Substitutions in a nanobody against a Synechococcus lysozyme inhibitor

The target is the membrane-bound lysozyme inhibitor of c-type lysozyme from an unclassified Synechococcus, possibly a single domain of it: MSYRCSGGEQLEATYYELRDRSLAFVRLRLPDGRQLTLPQIASASGARFSADRELTWWIKGNSGFLQQRDSEGEWRVTLKDCDSVV

The starting binder is a nanobody (VHH): QVQLVESGGGLVQAGGSLRLSCTASGRTFGIVLVAWFRQAPGKERDRVSAIDIEYGLAWYHDSVKGRFTISRDNAKNTVYLQMNSLKPEDTAVYYCAAVQLDPENPGTPSEYWGQGTQVTVSS

Folding the sequences together gives this model.
Amino acid sequence: MSYRCSGGEQLEATYYELRDRSLAFVRLRLPDGRQLTLPQIASASGARFSADRELTWWIKGNSGFLQQRDSEGEWRVTLKDCDSVV
Amino acid sequence: QVQLVESGGGLVQAGGSLRLSCTASGRTFGIVLVAWFRQAPGKERDRVSAIDIEYGLAWYHDSVKGRFTISRDNAKNTVYLQMNSLKPEDTAVYYCAAVQLDPENPGTPSEYWGQGTQVTVSS
Repeated sequence: MSYRCSGGEQLEATYYELRDRSLAFVRLRLPDGRQLTLPQIASASGARFSADRELTWWIKGNSGFLQQRDSEGEWRVTLKDCDSVV
Repeated sequence: QVQLVESGGGLVQAGGSLRLSCTASGRTFGIVLVAWFRQAPGKERDRVSAIDIEYGLAWYHDSVKGRFTISRDNAKNTVYLQMNSLKPEDTAVYYCAAVQLDPENPGTPSEYWGQGTQVTVSS
């Protein structure tokens, strides 16, 4: 799944779930070229994939955003309005 | 094929510490995520922690956050779970699971499970 964010950034995400459903995760390629593997975590809305000390990829429908912790430990949206492209 | 072997379980008093190890052998290239799970008798299996192997980014269940630390040593193909301030409710069989992606078939992940190691925390 490819996404384009409001700042023109591109992000690639491939979503996985193990057959016994014990683990769902995303293989996420960030605009800076890092490729991360993040587990899905509990979410009241949409789906969240997180390394809880570093960053969270949050999706709902065909849209998503990336949050990262800043130097003070606060979550900041660093990629916003990321929409899937065909 | 990958084999996972857990070690480091045992009996410990509340407040104590244990360090679990999960060592992978075989064709270990392409392991991208390792997770620890635990299952107590009569309960569902819960995910405890997970680590991204390439960058070492970690996730923790709220019930263990601040007490458990997951880490990896890629040179030894080993993931650790340092468990501090153990409580009786941490008593369970702990399993590691590894996810492997094949660069030529990345849409079909392989999963591997260890046999589990018992952790018992007495009051």

The site spans target strands bearing Tyr16, Phe25, Arg27 and Arg34 through Pro39, the loop around Asp20, and the stretch around Asp52. The binder meets it with all three CDRs and part of its framework. Numbering is sequential along each chain, not by an antibody scheme. All structures and binding effects here are computed, not measured.

Design 1 is G107D, in CDR3, where the glycine only grazes target Tyr16. The binder with this substitution is predicted to be comparable to the start, which remains the working design. The aspartate finds no lasting partner on the target, which probably explains why it matters so little.

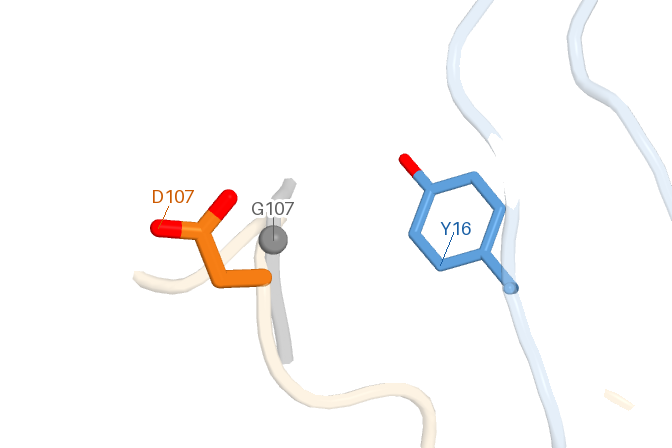
G107D beside target Tyr16, with the old side chain in gray, the new one in orange and target residues in blue. The close-ups each come from a single predicted structure, whose polar contacts are dashed; the discussion ignores those that don't recur across predictions.

Design 2 is V32W+A50Y. Val32 in CDR1 rests against target Arg27 and Thr37, and Ala50 in CDR2 just reaches target Pro39. With both applied, binding is expected to weaken, and the pair is dropped. Trp32 lies against target Tyr16 and Arg27, while Tyr50 meets target Leu38 and Pro39 and hydrogen-bonds to the Thr37 backbone. Binder Leu101 loses its hold on target Tyr16 and Arg27, so the tryptophan may be displacing a useful neighbor, though the tyrosine could share the blame.

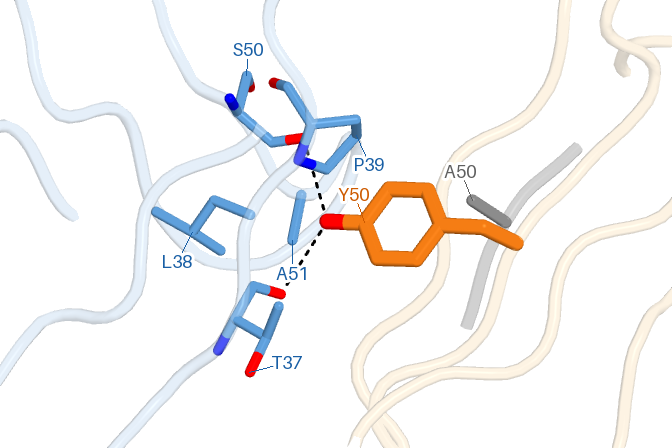
A50Y with target Thr37, Leu38, Pro39, Ser50 and Ala51.

Design 3 is P109M, at a CDR3 proline that touches target Tyr16. The predicted call is better, and this becomes the working design. Met109 keeps that contact and extends to target Leu18 and Phe25, likely because a long, flexible, nonpolar side chain covers this hydrophobic patch more fully than a proline ring can. Nearby, binder Glu111 gains a hydrogen bond to the backbone of target Arg19.

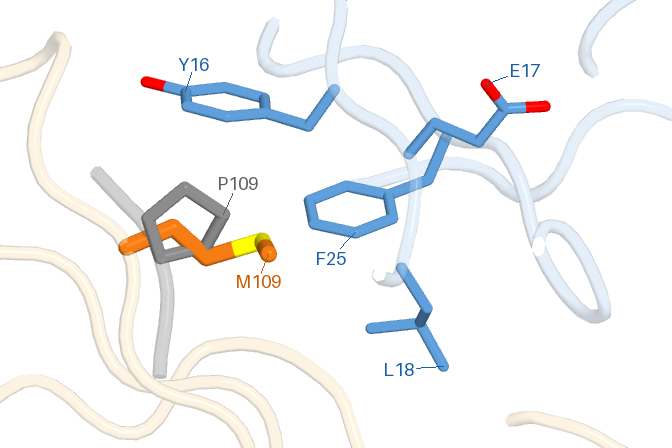
P109M with target Tyr16, Glu17, Leu18 and Phe25.

Design 4 is A58T+E111F. Ala58 in CDR2 pairs backbone to backbone with target Asp52. Glu111 in CDR3 lies along target Leu18 and Arg19, bonding to the latter's backbone. This binder is modelled as a weaker hit than the working design and is set aside. Thr58 preserves the backbone pairing, whereas Phe111 trades target Arg19 for Leu23 while staying on Leu18. An aromatic ring may suit the edge of this charged loop poorly, but neither substitution is tested alone.

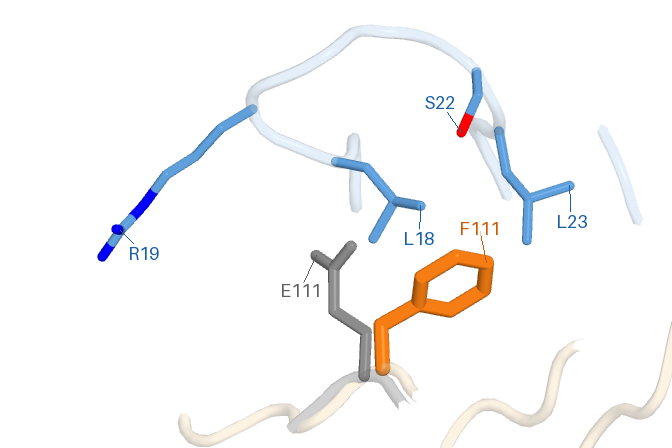
E111F with target Leu18, Arg19, Ser22 and Leu23.

Design 5 is D52E+Y55R, both in CDR2. Binder Asp52 hydrogen-bonds to the backbone of target Thr37, and Tyr55 leans on target Arg34 and Leu36. When the pair is applied, the computed interaction weakens, so it is not kept. The longer Glu52 touches target Thr37 without the hydrogen bond, and Arg55, still against target Leu36, brings a positive charge close to Arg34. The lost bond, the repulsion or both could be responsible.

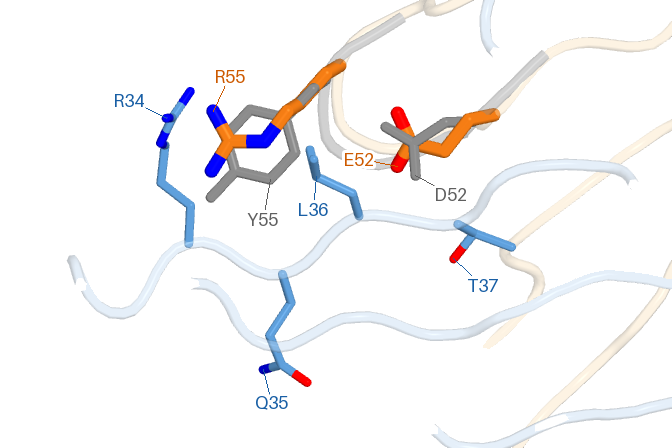
D52E+Y55R with target Arg34, Gln35, Leu36 and Thr37.

Design 6 is G30N+L33I, both in CDR1. Gly30 has no stable contact, and Leu33 sits on target Phe25 and Thr37. The prediction comes out better, and both join the working design. Ile33 holds the same partners and adds target Pro39, while Asn30 only brushes target Arg27. The salt bridge from binder Glu54 to that arginine disappears. Isoleucine branches closer to the backbone and may fit this strand surface more snugly, although the gain belongs to the pair.

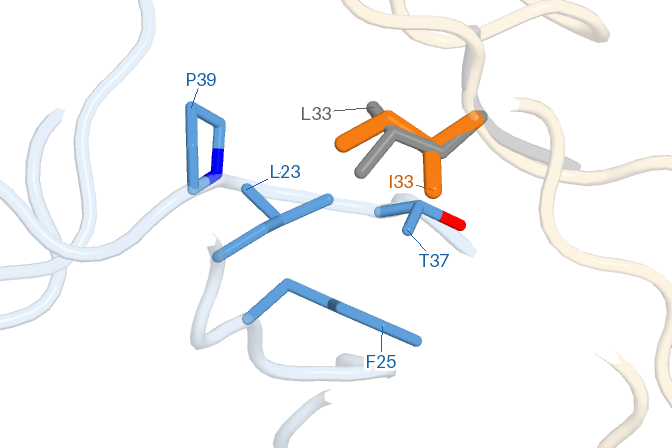
L33I with target Leu23, Phe25, Thr37 and Pro39.

Design 7 is L101Q, at a CDR3 leucine lying against target Tyr16 and Arg27. The glutamine variant is predicted to bind more weakly, so leucine stays. Gln101 hydrogen-bonds to target Arg27 but leaves Tyr16, and binder Met109 shifts from target Leu18 toward Arg27. A polar group must give up bonds to water to enter an interface, and the new bond apparently does not repay the lost nonpolar contact.

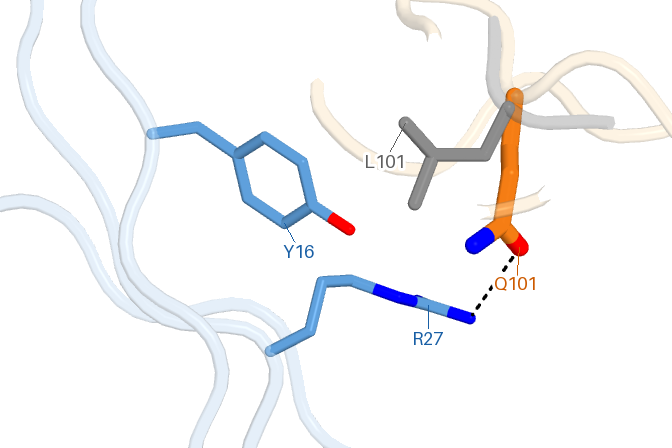
L101Q with target Tyr16 and Arg27.

Design 8 is A35Y+L57V. Ala35 in CDR1 lightly contacts target Leu23, and Leu57 in CDR2 nestles among target Leu36, Ala51 and Glu54. With these changes, the hold on the target is expected to loosen, and neither is retained. Tyr35 presses on target Leu23 and bonds to its backbone, while Val57 reaches only target Ala51. Binder Arg47 and Glu111 also lose their respective contacts with target Leu23 and the Arg19 backbone. Valine may be too short, or the tyrosine may unsettle its neighbors despite the contacts it adds.

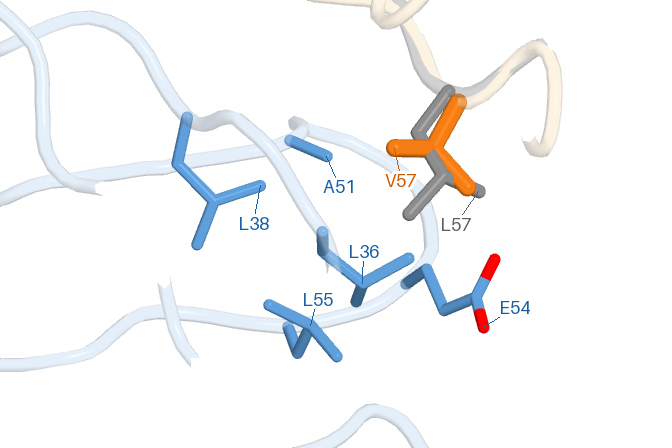
L57V with target Leu36, Leu38, Ala51, Glu54 and Leu55.

Design 9 is Y55L. In the working design, this CDR2 tyrosine stretches across target Arg34, Gln35 and Leu36. The computed call is no real difference, and tyrosine stays. Leu55 touches only target Leu36, and among several small shifts binder Glu54 regains its salt bridge to target Arg27. The ring seems dispensable, or its loss is offset by those shifts.

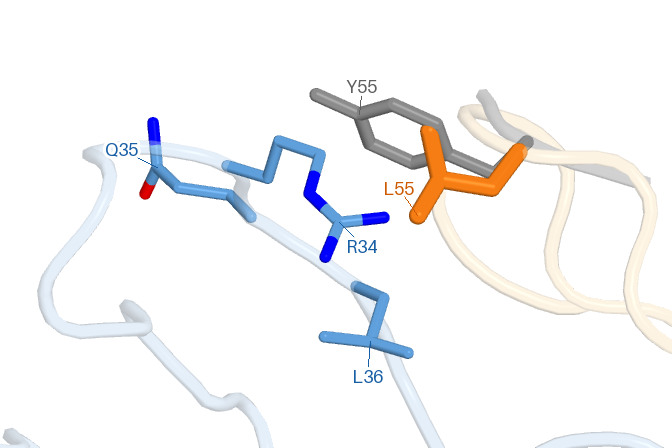
Y55L with target Arg34, Gln35 and Leu36.

Design 10 is L57K+M109W. Leu57 in CDR2 contacts target Leu36, Ala51 and Glu54, and Met109 in CDR3 covers target Tyr16, Leu18 and Phe25. The resulting binder is predicted to be a far weaker hit and is discarded. Lys57 forms a salt bridge with target Glu54 but gives up the nonpolar contacts, and Trp109 retains only target Tyr16. Binder Trp59 and Tyr60 also let go of target Asp52. Disturbing both hydrophobic patches at once plausibly explains the size of the loss, though each substitution's share is unknown.

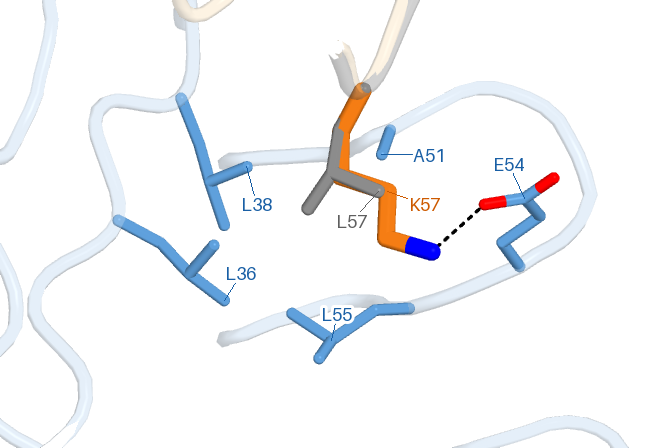
L57K with target Leu36, Leu38, Ala51, Glu54 and Leu55.

Design 11 is A58F, at the CDR2 alanine whose backbone bonds to that of target Asp52. When it is applied, modelled binding persists about unchanged, and alanine is kept. Phe58 maintains the bond and lays its ring against the same aspartate. The useful interaction here probably comes from the main chain, with little to gain from a ring beside a charged residue.

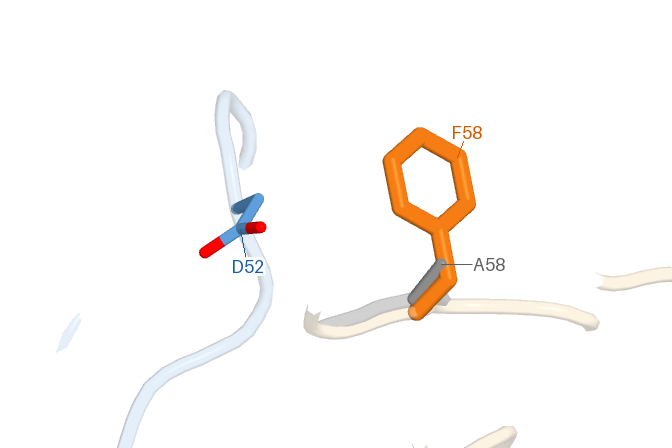
A58F with target Asp52.

Design 12 is F29S+E111D. Phe29 in CDR1 makes no persistent contact, while Glu111 in CDR3 touches target Leu18 and bonds to the Arg19 backbone. The prediction is a near tie, leaving the working design as it is. Ser29 also stays off the target, and Asp111 keeps target Leu18 but loses the hydrogen bond. That bond therefore looks inessential, and its loss alone is unlikely to explain design 4.

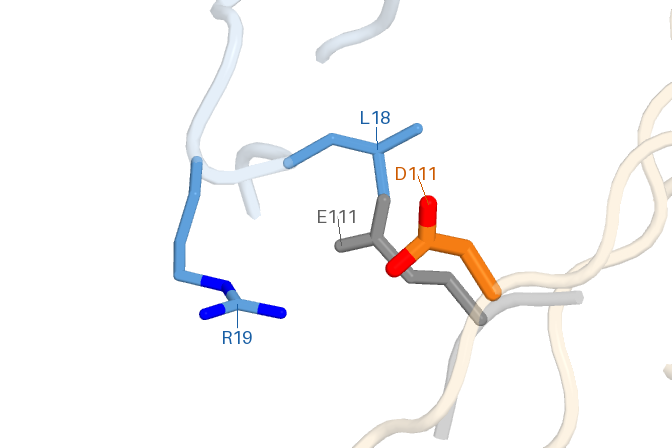
E111D with target Leu18 and Arg19.

Design 13 is V32S+V99L. Val32 in CDR1 sits against target Arg27 and Thr37, and Val99 in CDR3 against target Phe25. This binder is computed to be much weaker than the working design and is not carried forward. Ser32 hardly reaches its former partners. Leu99 adds target Tyr16, but binder Leu101 loses that residue, and binder Ile33 and Ala50 come away from target Pro39. Serine may leave a gap while the larger leucine crowds its neighbors, but these effects cannot be separated.

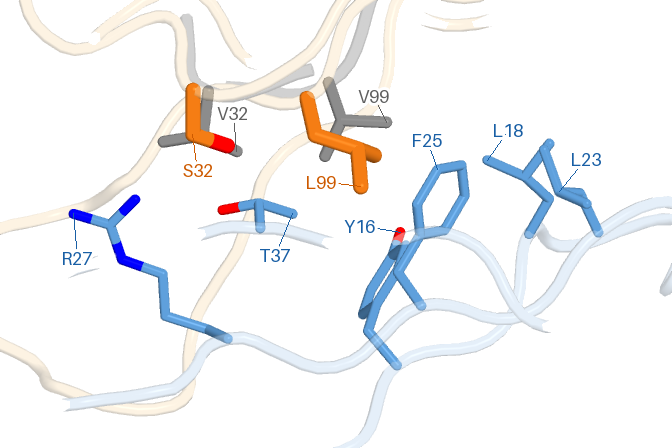
V32S+V99L with target Tyr16, Leu18, Leu23, Phe25, Arg27 and Thr37.

Design 14 is W59Q, at a CDR2 tryptophan in contact with target Pro39, Ile41 and Asp52. With glutamine there, binding is expected to strengthen, and the substitution enters the working design. Gln59 touches the same residues, so the contacts do not explain the gain. One possibility is that a smaller, polar side chain sits more comfortably beside the target's aspartate.

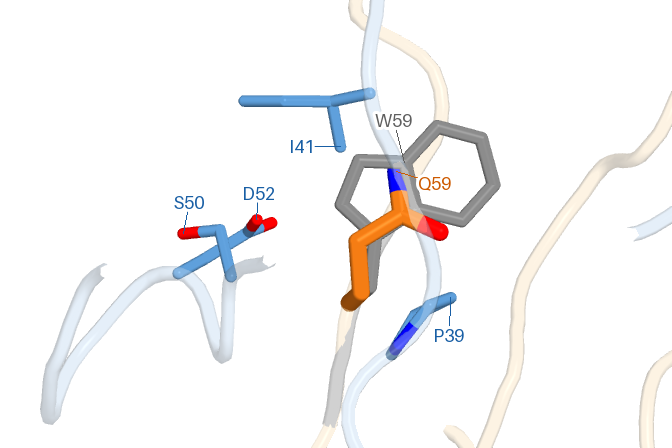
W59Q with target Pro39, Ile41, Ser50 and Asp52.

Design 15 is A58V, again at the CDR2 position paired with the backbone of target Asp52. The predicted call is no appreciable difference, so alanine remains. Val58 keeps the backbone bond and adds no contact, consistent with the side chain mattering little here.

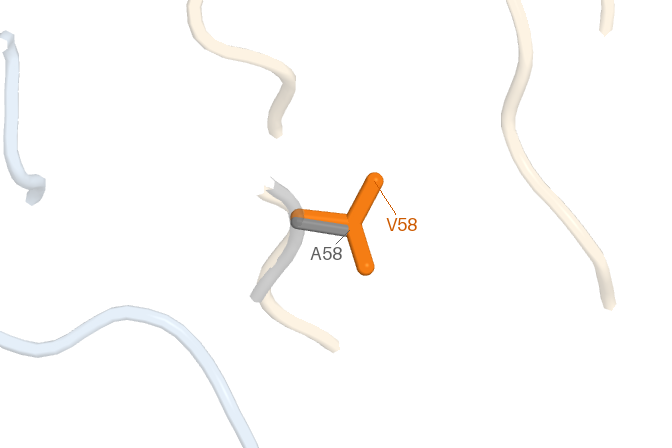
A58V, with no target residue near enough to be drawn.

Design 16 is Y55N, at the CDR2 tyrosine spanning target Arg34, Gln35 and Leu36. The asparagine variant is modelled as a comparable hit and is not adopted. Asn55 touches target Leu36 and hydrogen-bonds to the Gln35 backbone, and binder Glu54 again pairs with target Arg27. These polar contacts may roughly make up for the missing ring.

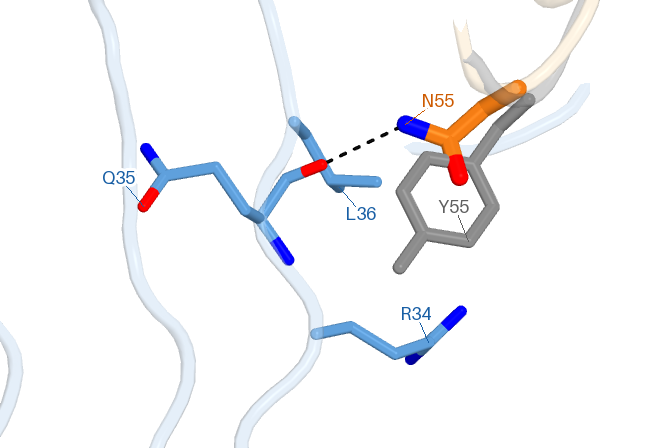
Y55N with target Arg34, Gln35 and Leu36.

The best design overall carries G30N+L33I+W59Q+P109M. It is predicted to bind far better than the start, and its interface is modelled with confidence. Its sequence is: QVQLVESGGGLVQAGGSLRLSCTASGRTFNIVIVAWFRQAPGKERDRVSAIDIEYGLAQYHDSVKGRFTISRDNAKNTVYLQMNSLKPEDTAVYYCAAVQLDPENPGTMSEYWGQGTQVTVSS

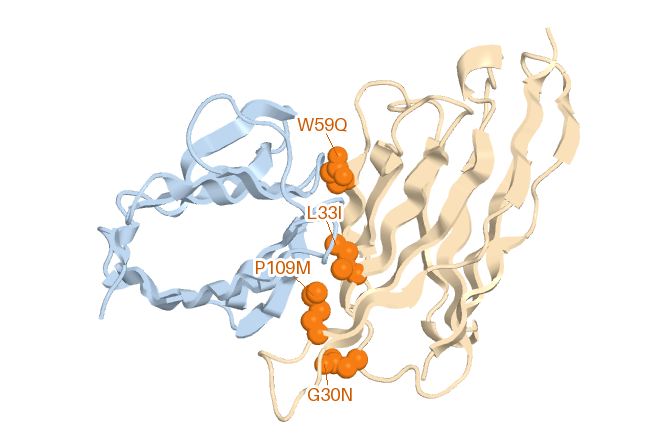
The whole final complex, with the target in pale blue, the binder in pale orange and the side chains that differ from the start as orange spheres.

Against this target, the predictions favor medium-sized nonpolar side chains over the strands. Binder Met109 covers target Tyr16, Leu18 and Phe25, and binder Leu101 covers target Tyr16 and Arg27, each supported by a single substitution. Binder Val32, Ile33, Leu57 and Val99 complete this surface, though the evidence for them comes from paired changes. At binder position 59, beside target Pro39, Ile41 and Asp52, glutamine is favored over tryptophan.

The favored design also keeps a set of polar contacts. Binder Asp52 bonds to the backbone of target Thr37, and binder Arg45 pairs with target Asp20. Target Asp52 is held by binder Lys65 and the backbones of binder Ala58 and Tyr60. None of these is tested in isolation. There is latitude at binder positions 29 and 107, at 58 for valine or phenylalanine, at 55 for leucine or asparagine, and at 111 for either acidic residue.

The predictions disfavor glutamine at binder position 101. Less certainly, because the changes come in pairs, they disfavor serine at 32, valine or lysine at 57, leucine at 99, glutamate at 52, arginine at 55 beside target Arg34, and large aromatics at binder positions 32, 35, 50, 109 and 111. A new hydrogen bond or salt bridge brings no predicted gain in the designs where it replaces a leucine's close nonpolar fit.